Q: The target is the cell division septum initiation protein DivIVA from Sphaerisporangium.

Target sequence: MTRADHRQDVKDALWEVQALKRELAEVRREVGQLRKRVESAAAAPVKATDPALGAKVAETHRLASETASAVDHLLQADVLLWQAVEEIREGDRPAADGPAPRGDA

Starting binder: SWRREVDEEAAERKFRDFRPGGGDGPGDFLTELKRMLFKMERLFQKRQRVLRRVSPSRGPPKLVRAARTNRRVAEFFSALMELIEA

Backbone model:
Amino acid sequence: MTRADHRQDVKDALWEVQALKRELAEVRREVGQLRKRVESAAAAPVKATDPALGAKVAETHRLASETASAVDHLLQADVLLWQAVEEIREGDRPAADGPAPRGDA
Amino acid sequence: SWRREVDEEAAERKFRDFRPGGGDGPGDFLTELKRMLFKMERLFQKRQRVLRRVSPSRGPPKLVRAARTNRRVAEFFSALMELIEA
Repeated sequence: MTRADHRQDVKDALWEVQALKRELAEVRREVGQLRKRVESAAAAPVKATDPALGAKVAETHRLASETASAVDHLLQADVLLWQAVEEIREGDRPAADGPAPRGDA
Repeated sequence: SWRREVDEEAAERKFRDFRPGGGDGPGDFLTELKRMLFKMERLFQKRQRVLRRVSPSRGPPKLVRAARTNRRVAEFFSALMELIEA
């Protein structure tokens, strides 16, 4: 593997992590909305008259809550991944900051 | 432990009994949850690929922390996916 291949892999990884972050944030919103809908369904008095239905709603709420926790952990891991990849890219960057003039007159 | 064993047969029956009906019934919630879990597993697999591509043999400390957090989530998803797909 050449140094040019490695730097291209790091640039590709930054692009991918940004896309993952956007997709994961969307999933986080969807899970949050689902939790609110399940909580409303679990609070409905009609569900209390059918214990089997009430148990199914409660289990769905538990699974949705566990999924929300997992999404939060993934989002935090995505932030850490982005920072780690950015650190690798900064270490690979040439020392000169800003546009380097060409060596010709 | 949050990933302790779940009765796979009972859990499979619960998910199959929840049919999508095009509303806010329990079947619709589980259908949406399955879609979200599938998408999250795809995102986790993509993240693992990024980790392996940019990780030299000793990776920076933040990359190690990100990998540990992903492993905890991977264990959680494996338990949920076994519950749904077994």

A: All structures and binding outcomes here are computed predictions, not measurements.

Q: The first mutant makes F18->L, L37->I and A66->G in the binder. F18 has no steady contact, L37 touches target T67, and A66 meets target L80 and L81. Is the change predicted to be neutral?

A: Yes, about neutral, so the starting binder remains the template. I37 and G66 only graze target T67 and L80, and L18 stays unengaged. The thinner packing seems tolerable here.

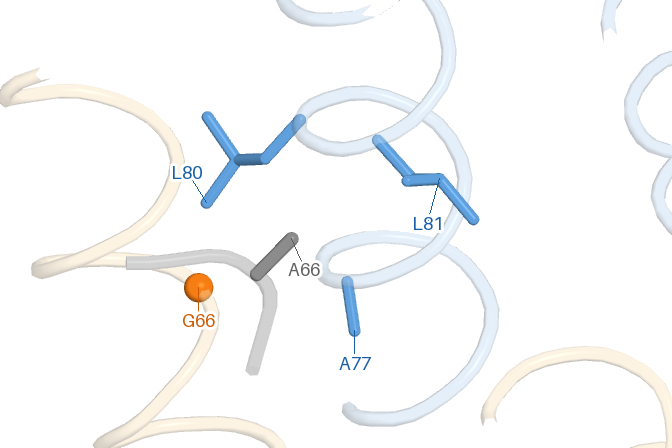
A66->G beside target A77, L80 and L81, with the old side chain gray, the new one orange and target residues blue. In every panel, a dashed line is a polar contact in that particular model; the description keeps to bonds found in a majority of the models.

Q: Next come F18->W, R53->H and F76->T. R53 touches target D9 and forms a salt bridge with E16, while F76 rests against target E66 and A70. Is this a poorer predicted binder?

A: Yes, far poorer, and the template stays. No reliable bound arrangement emerges, so there are no new contacts to read. Losing the positive charge or the aromatic ring could be responsible.

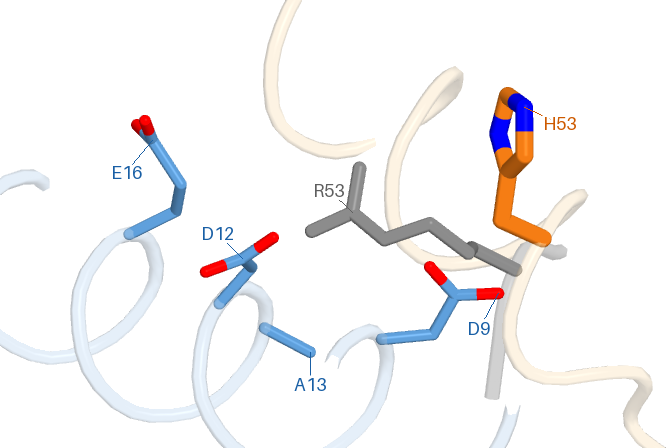
R53->H near target D9, D12, A13 and E16.

Q: R47, in the binder's second helix, lies against target L74, D78 and L81, forming a salt bridge with D78. Would R47->M give stronger or weaker predicted binding?

A: Stronger, and it becomes the template. M47 nestles against target A77 and D78. Despite the lost salt bridge, a shorter, uncharged side chain probably suits these largely hydrophobic surroundings better.

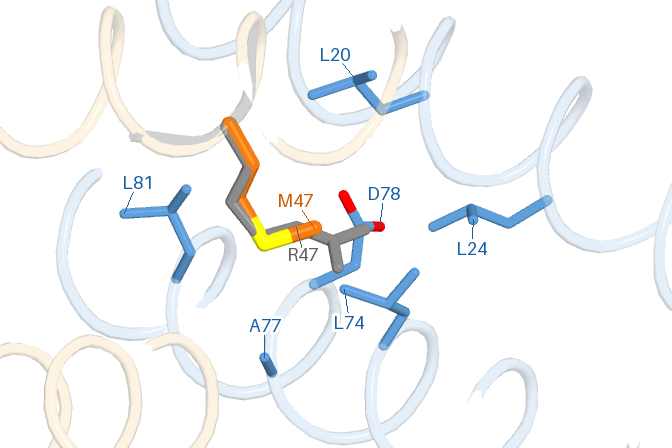
R47->M among target L20, L74, A77, D78 and L81.

Q: In the third helix, binder F76 touches target E66 and A70, and binder L80 touches target L63, E66 and T67. True or false: F76->L with L80->W weakens predicted binding.

A: False; it barely shifts, and the template stands. L76 only brushes its partners, and W80 keeps just target L63, suggesting that this patch is forgiving.

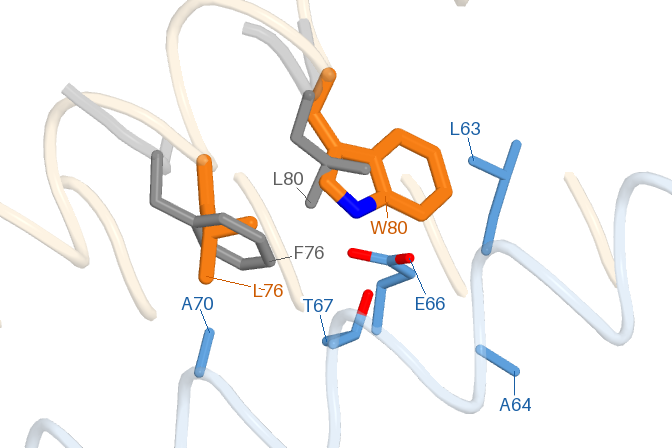
F76->L and L80->W facing target L63, E66, T67 and A70.

Q: Take L43->Y, V50->I and R65->H. L43 sits against target L20, E23 and L24, V50 against target A13, E16 and L81, and R65 grazes target L80. Is the expected effect neutral?

A: No, detrimental, so the template is kept. Y43 adds a hydrogen bond to target E23, I50 trades A13 for V17, and H65 settles against L80. Binder M47 shifts from target A77 to L81. Tyrosine may be too bulky, but the contacts reveal no clear culprit.

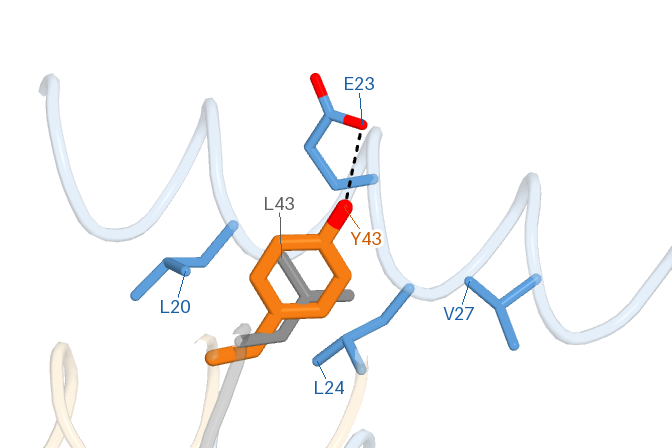
L43->Y beside target L20, E23, L24 and V27.

Q: Now M47->Q and V54->Q. M47 contacts target A77 and D78, and V54 contacts target V85. Is the mutant modelled as a poorer binder?

A: No, a better one, and it is the new template. Q47 touches target L20 and A77 and hydrogen-bonds to D78 and the L74 backbone, while Q54 keeps V85. An uncharged amide plausibly satisfies polar groups that methionine cannot, though Q54 may contribute too.

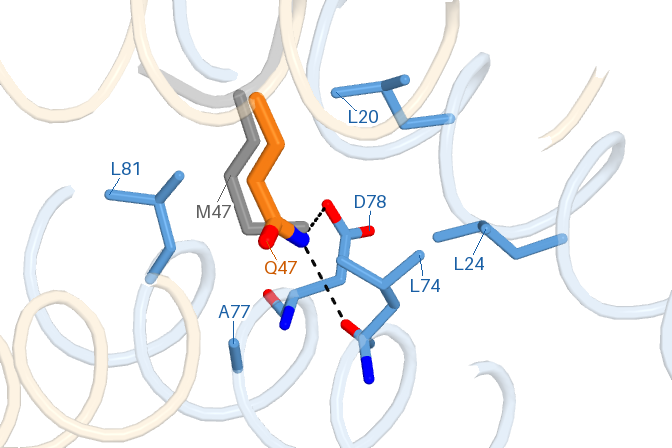
M47->Q among target L20, L74, A77, D78 and L81.

Q: Binder G23, in a loop, and R35 have no steady contacts, while A66 meets target A77, L80 and L81. With G23->Y, R35->L and A66->G, is predicted binding stronger or weaker?

A: Much weaker; the template holds. Y23 and L35 find no lasting partner, and G66 only skims target A77 and L80. Since an earlier mutant tolerated G66, the other substitutions may matter, perhaps by changing the binder's shape.

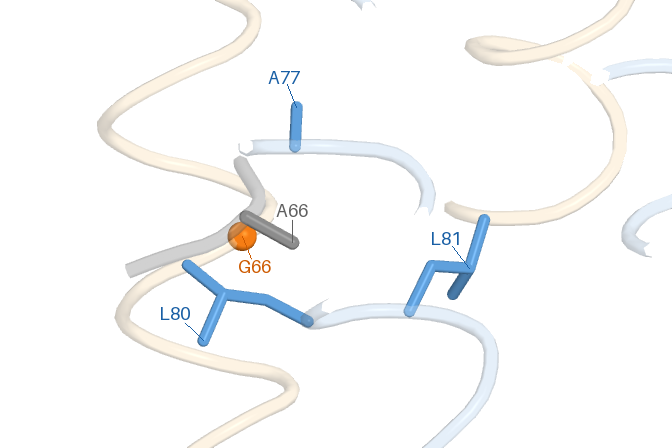
A66->G opposite target A77, L80 and L81.

Q: Binder F44 touches target L74, V50 touches target E16 and L81, and binder L63 touches target A84. True or false: F44->V, V50->I and L63->F weaken computed binding.

A: False; it hardly moves, and the template is unchanged. V44 keeps target L74, I50 adds V17, and F63 spreads over L81, A84, V85 and I88. Binder M40 loses target T67 and A70, possibly offsetting those gains.

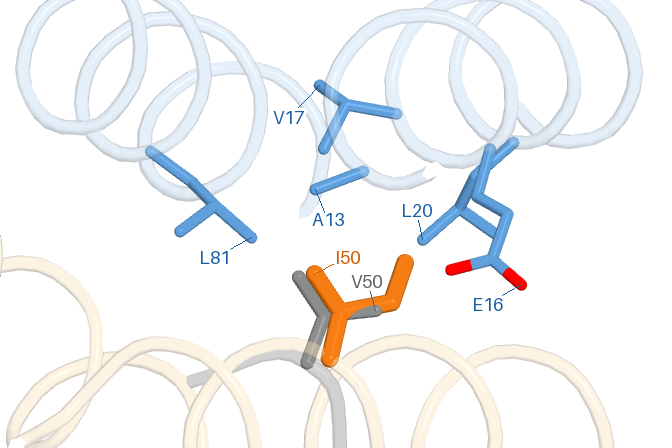
V50->I near target A13, E16, V17, L20 and L81.

Q: Consider M40->L, P60->S and T69->I. M40 contacts target V27, T67, A70 and V71, loop residue P60 grazes target E87, and T69 meets target H73 and A77. Is this predicted to be neutral?

A: No, beneficial, and all three enter the template. L40 lies against target V71 and L74, I69 adds Q76, and S60 brushes A84. The branched hydrophobic side chains may fit the target helix more snugly, though no substitution can be credited alone.

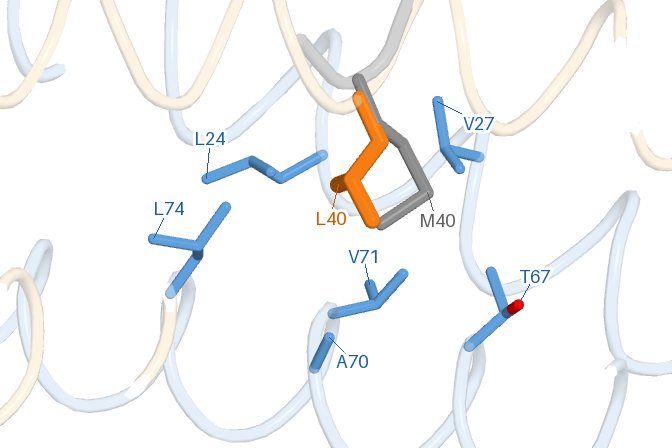
M40->L among target V27, T67, A70, V71 and L74.

Q: Binder A66 now rests against target A77. Is the A66->M variant expected to bind more poorly?

A: Yes, far more poorly, so alanine stays. M66 reaches target A77, L80 and L81, but binder Q47 loses its hydrogen bond to target D78, and binder K62 leaves target L80. The longer side chain probably wedges the helices apart.

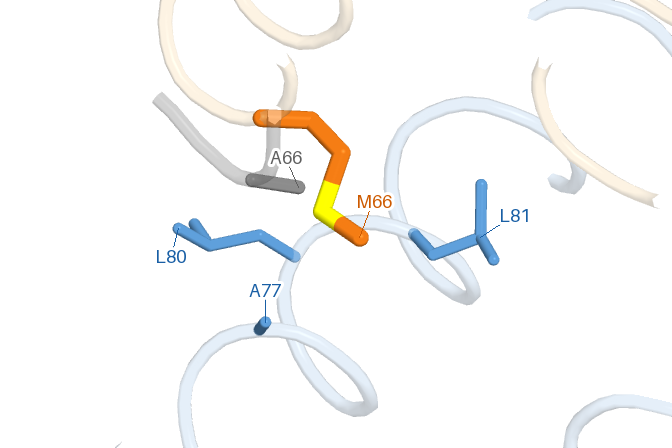
A66->M against target A77, L80 and L81.

Q: Binder L37 touches target T67, Q47 hydrogen-bonds to target L74 and D78, and I69 covers target H73, Q76 and A77. Would L37->H, Q47->F and I69->S strengthen or weaken predicted binding?

A: Weaken it greatly; the template stays. H37 loses contact, S69 keeps only target A77, and F47 meets L74, A77, D78 and L81 without hydrogen bonds. Lost packing and an unsatisfied target D78 could both hurt.

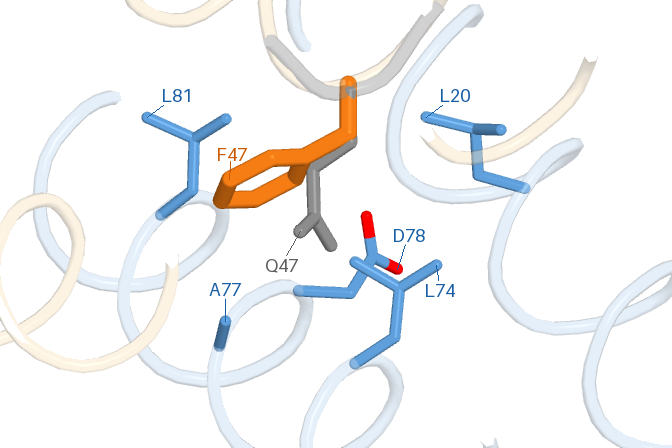
Q47->F among target L20, L74, A77, D78 and L81.

Q: Binder L30 grazes target T60 and L63, L33 fits against target L34, L63, A64 and T67, and I69 is as before. True or false: L30->D, L33->M and I69->N weaken modelled binding.

A: False; it stays comparable, and the template remains. D30 forms a salt bridge with target K56, M33 keeps leucine's partners, and N69 retains target H73 and A77. The new ion pair may compensate for binder D24 losing its own with target R37.

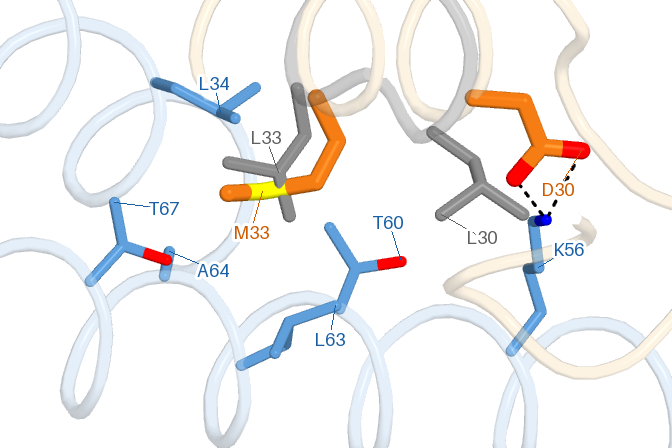
L30->D and L33->M near target L34, K56, T60, L63, A64 and T67.

Q: Binder K46 leans on target L20. Is K46->R neutral in the predictions?

A: Yes, neutral, so the template keeps lysine. R46 retains target L20 and adds salt bridges to E16 and E23. These may be worth little because water competes for the same charges.

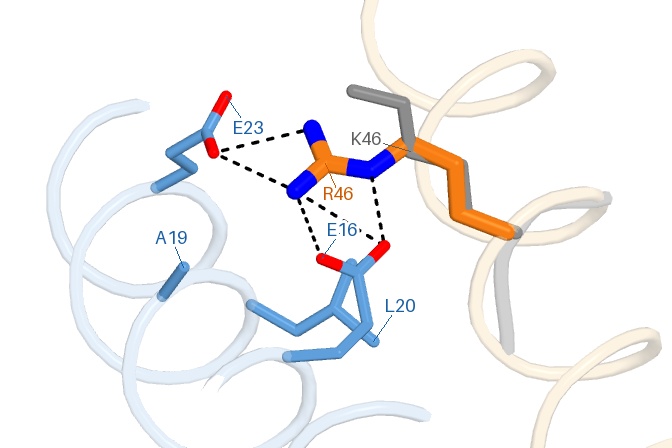
K46->R beside target E16, A19, L20 and E23.

Q: How about R3->V, L51->V and K62->F? R3 has no steady partner, L51 touches target L81, and K62 lies along target L80, Q83 and A84, pairing with E87. Is predicted binding poorer?

A: No, equivalent, leaving the template in place. V3 grazes target K56, V51 keeps L81, and F62 preserves the packing without the salt bridge. Binder S60 gains a hydrogen bond to target E87, perhaps compensating.

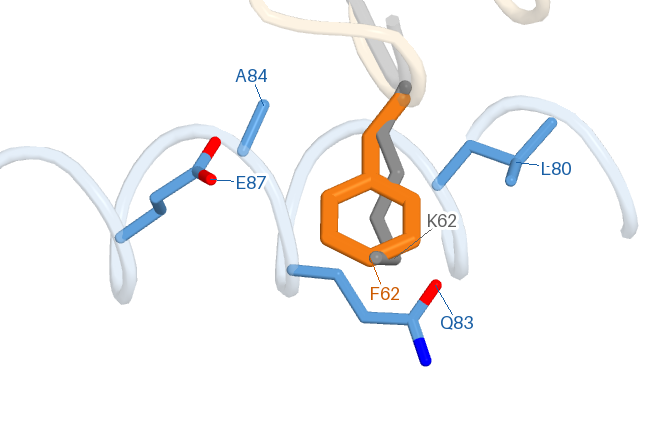
K62->F along target L80, Q83, A84 and E87.

Q: Binder L33 contacts target L34, L63, A64 and T67, while binder L80 and L83 skim target L63. Do L33->I, L80->I and L83->K make expected binding stronger or weaker?

A: Neither, and the template stands. I33 keeps the same partners, and I80 settles against target L63. K83 pairs with target E66 but approaches the positive R62, so attraction and repulsion may cancel.

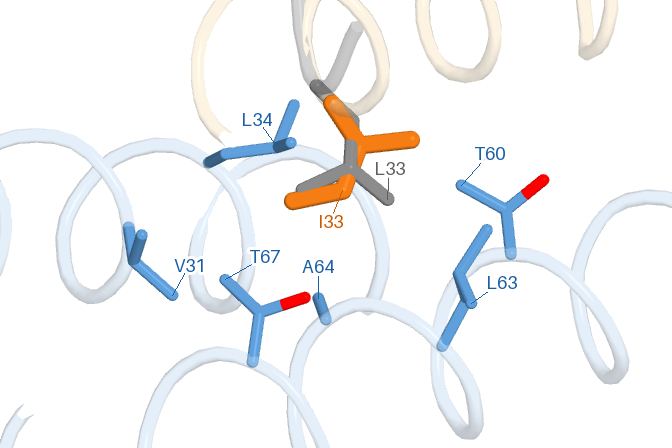
L33->I among target L34, T60, L63, A64 and T67.

Q: With L33 in that same site, V50 against target E16 and L81, and A66 against target A77, true or false: L33->Q, V50->F and A66->F weaken predicted binding.

A: True, by a large margin, so the template stays. Q33 hydrogen-bonds to target T67, F50 adds A13, V17 and V85, and F66 adds L80 and L81. Binder Q47 loses target L20 and A77. Crowding at 66 would echo the methionine result, though the larger F50 or a polar Q33 amid leucines may also cost.

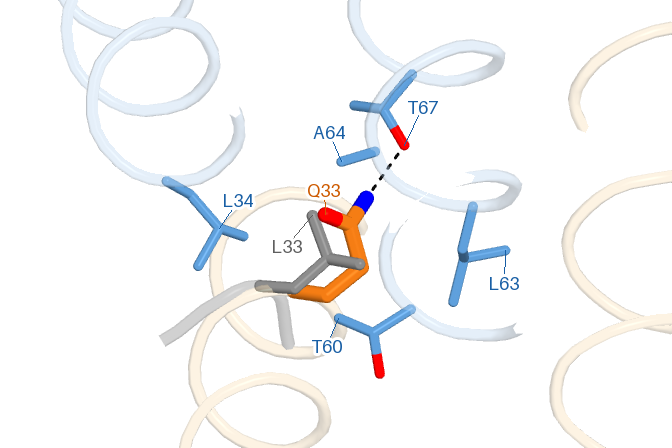
L33->Q among target L34, T60, L63, A64 and T67.

Q: Which design is best overall?

A: The one carrying M40->L, R47->Q, V54->Q, P60->S and T69->I, predicted to bind far better than the start.

Final binder: SWRREVDEEAAERKFRDFRPGGGDGPGDFLTELKRMLFKLERLFQKQQRVLRRQSPSRGSPKLVRAARINRRVAEFFSALMELIEA

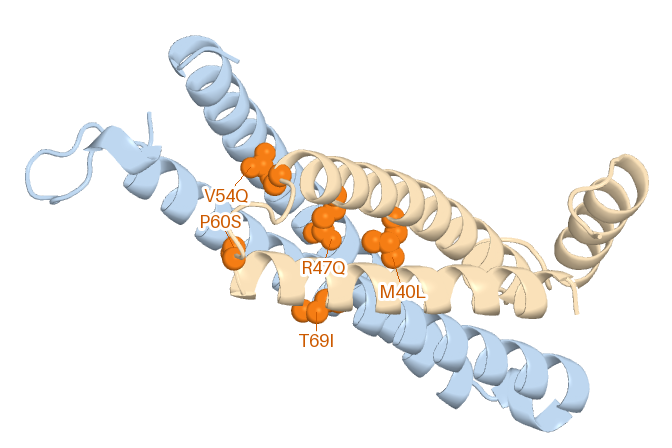
The final complex, with the target pale blue, the binder pale orange and side chains differing from the start as orange spheres.

Q: What does this target want from a binder?

A: The predictions favor a hydrophobic stripe along the binder's second helix, with F29, L33, M36, L40, L43 and V50 covering the target's helices. Position 33 also accepts methionine or isoleucine. Position 47 prefers an uncharged side chain, with glutamine bonding to target D78 and the L74 backbone in the best design. On the third helix, the models favor alanine at 66, facing target A77, and isoleucine beside it at 69.

They argue against bulk at 66 and, less certainly, aromatic rings at 43, 47 and 50. Extra contacts or salt bridges do not by themselves promise better predicted binding.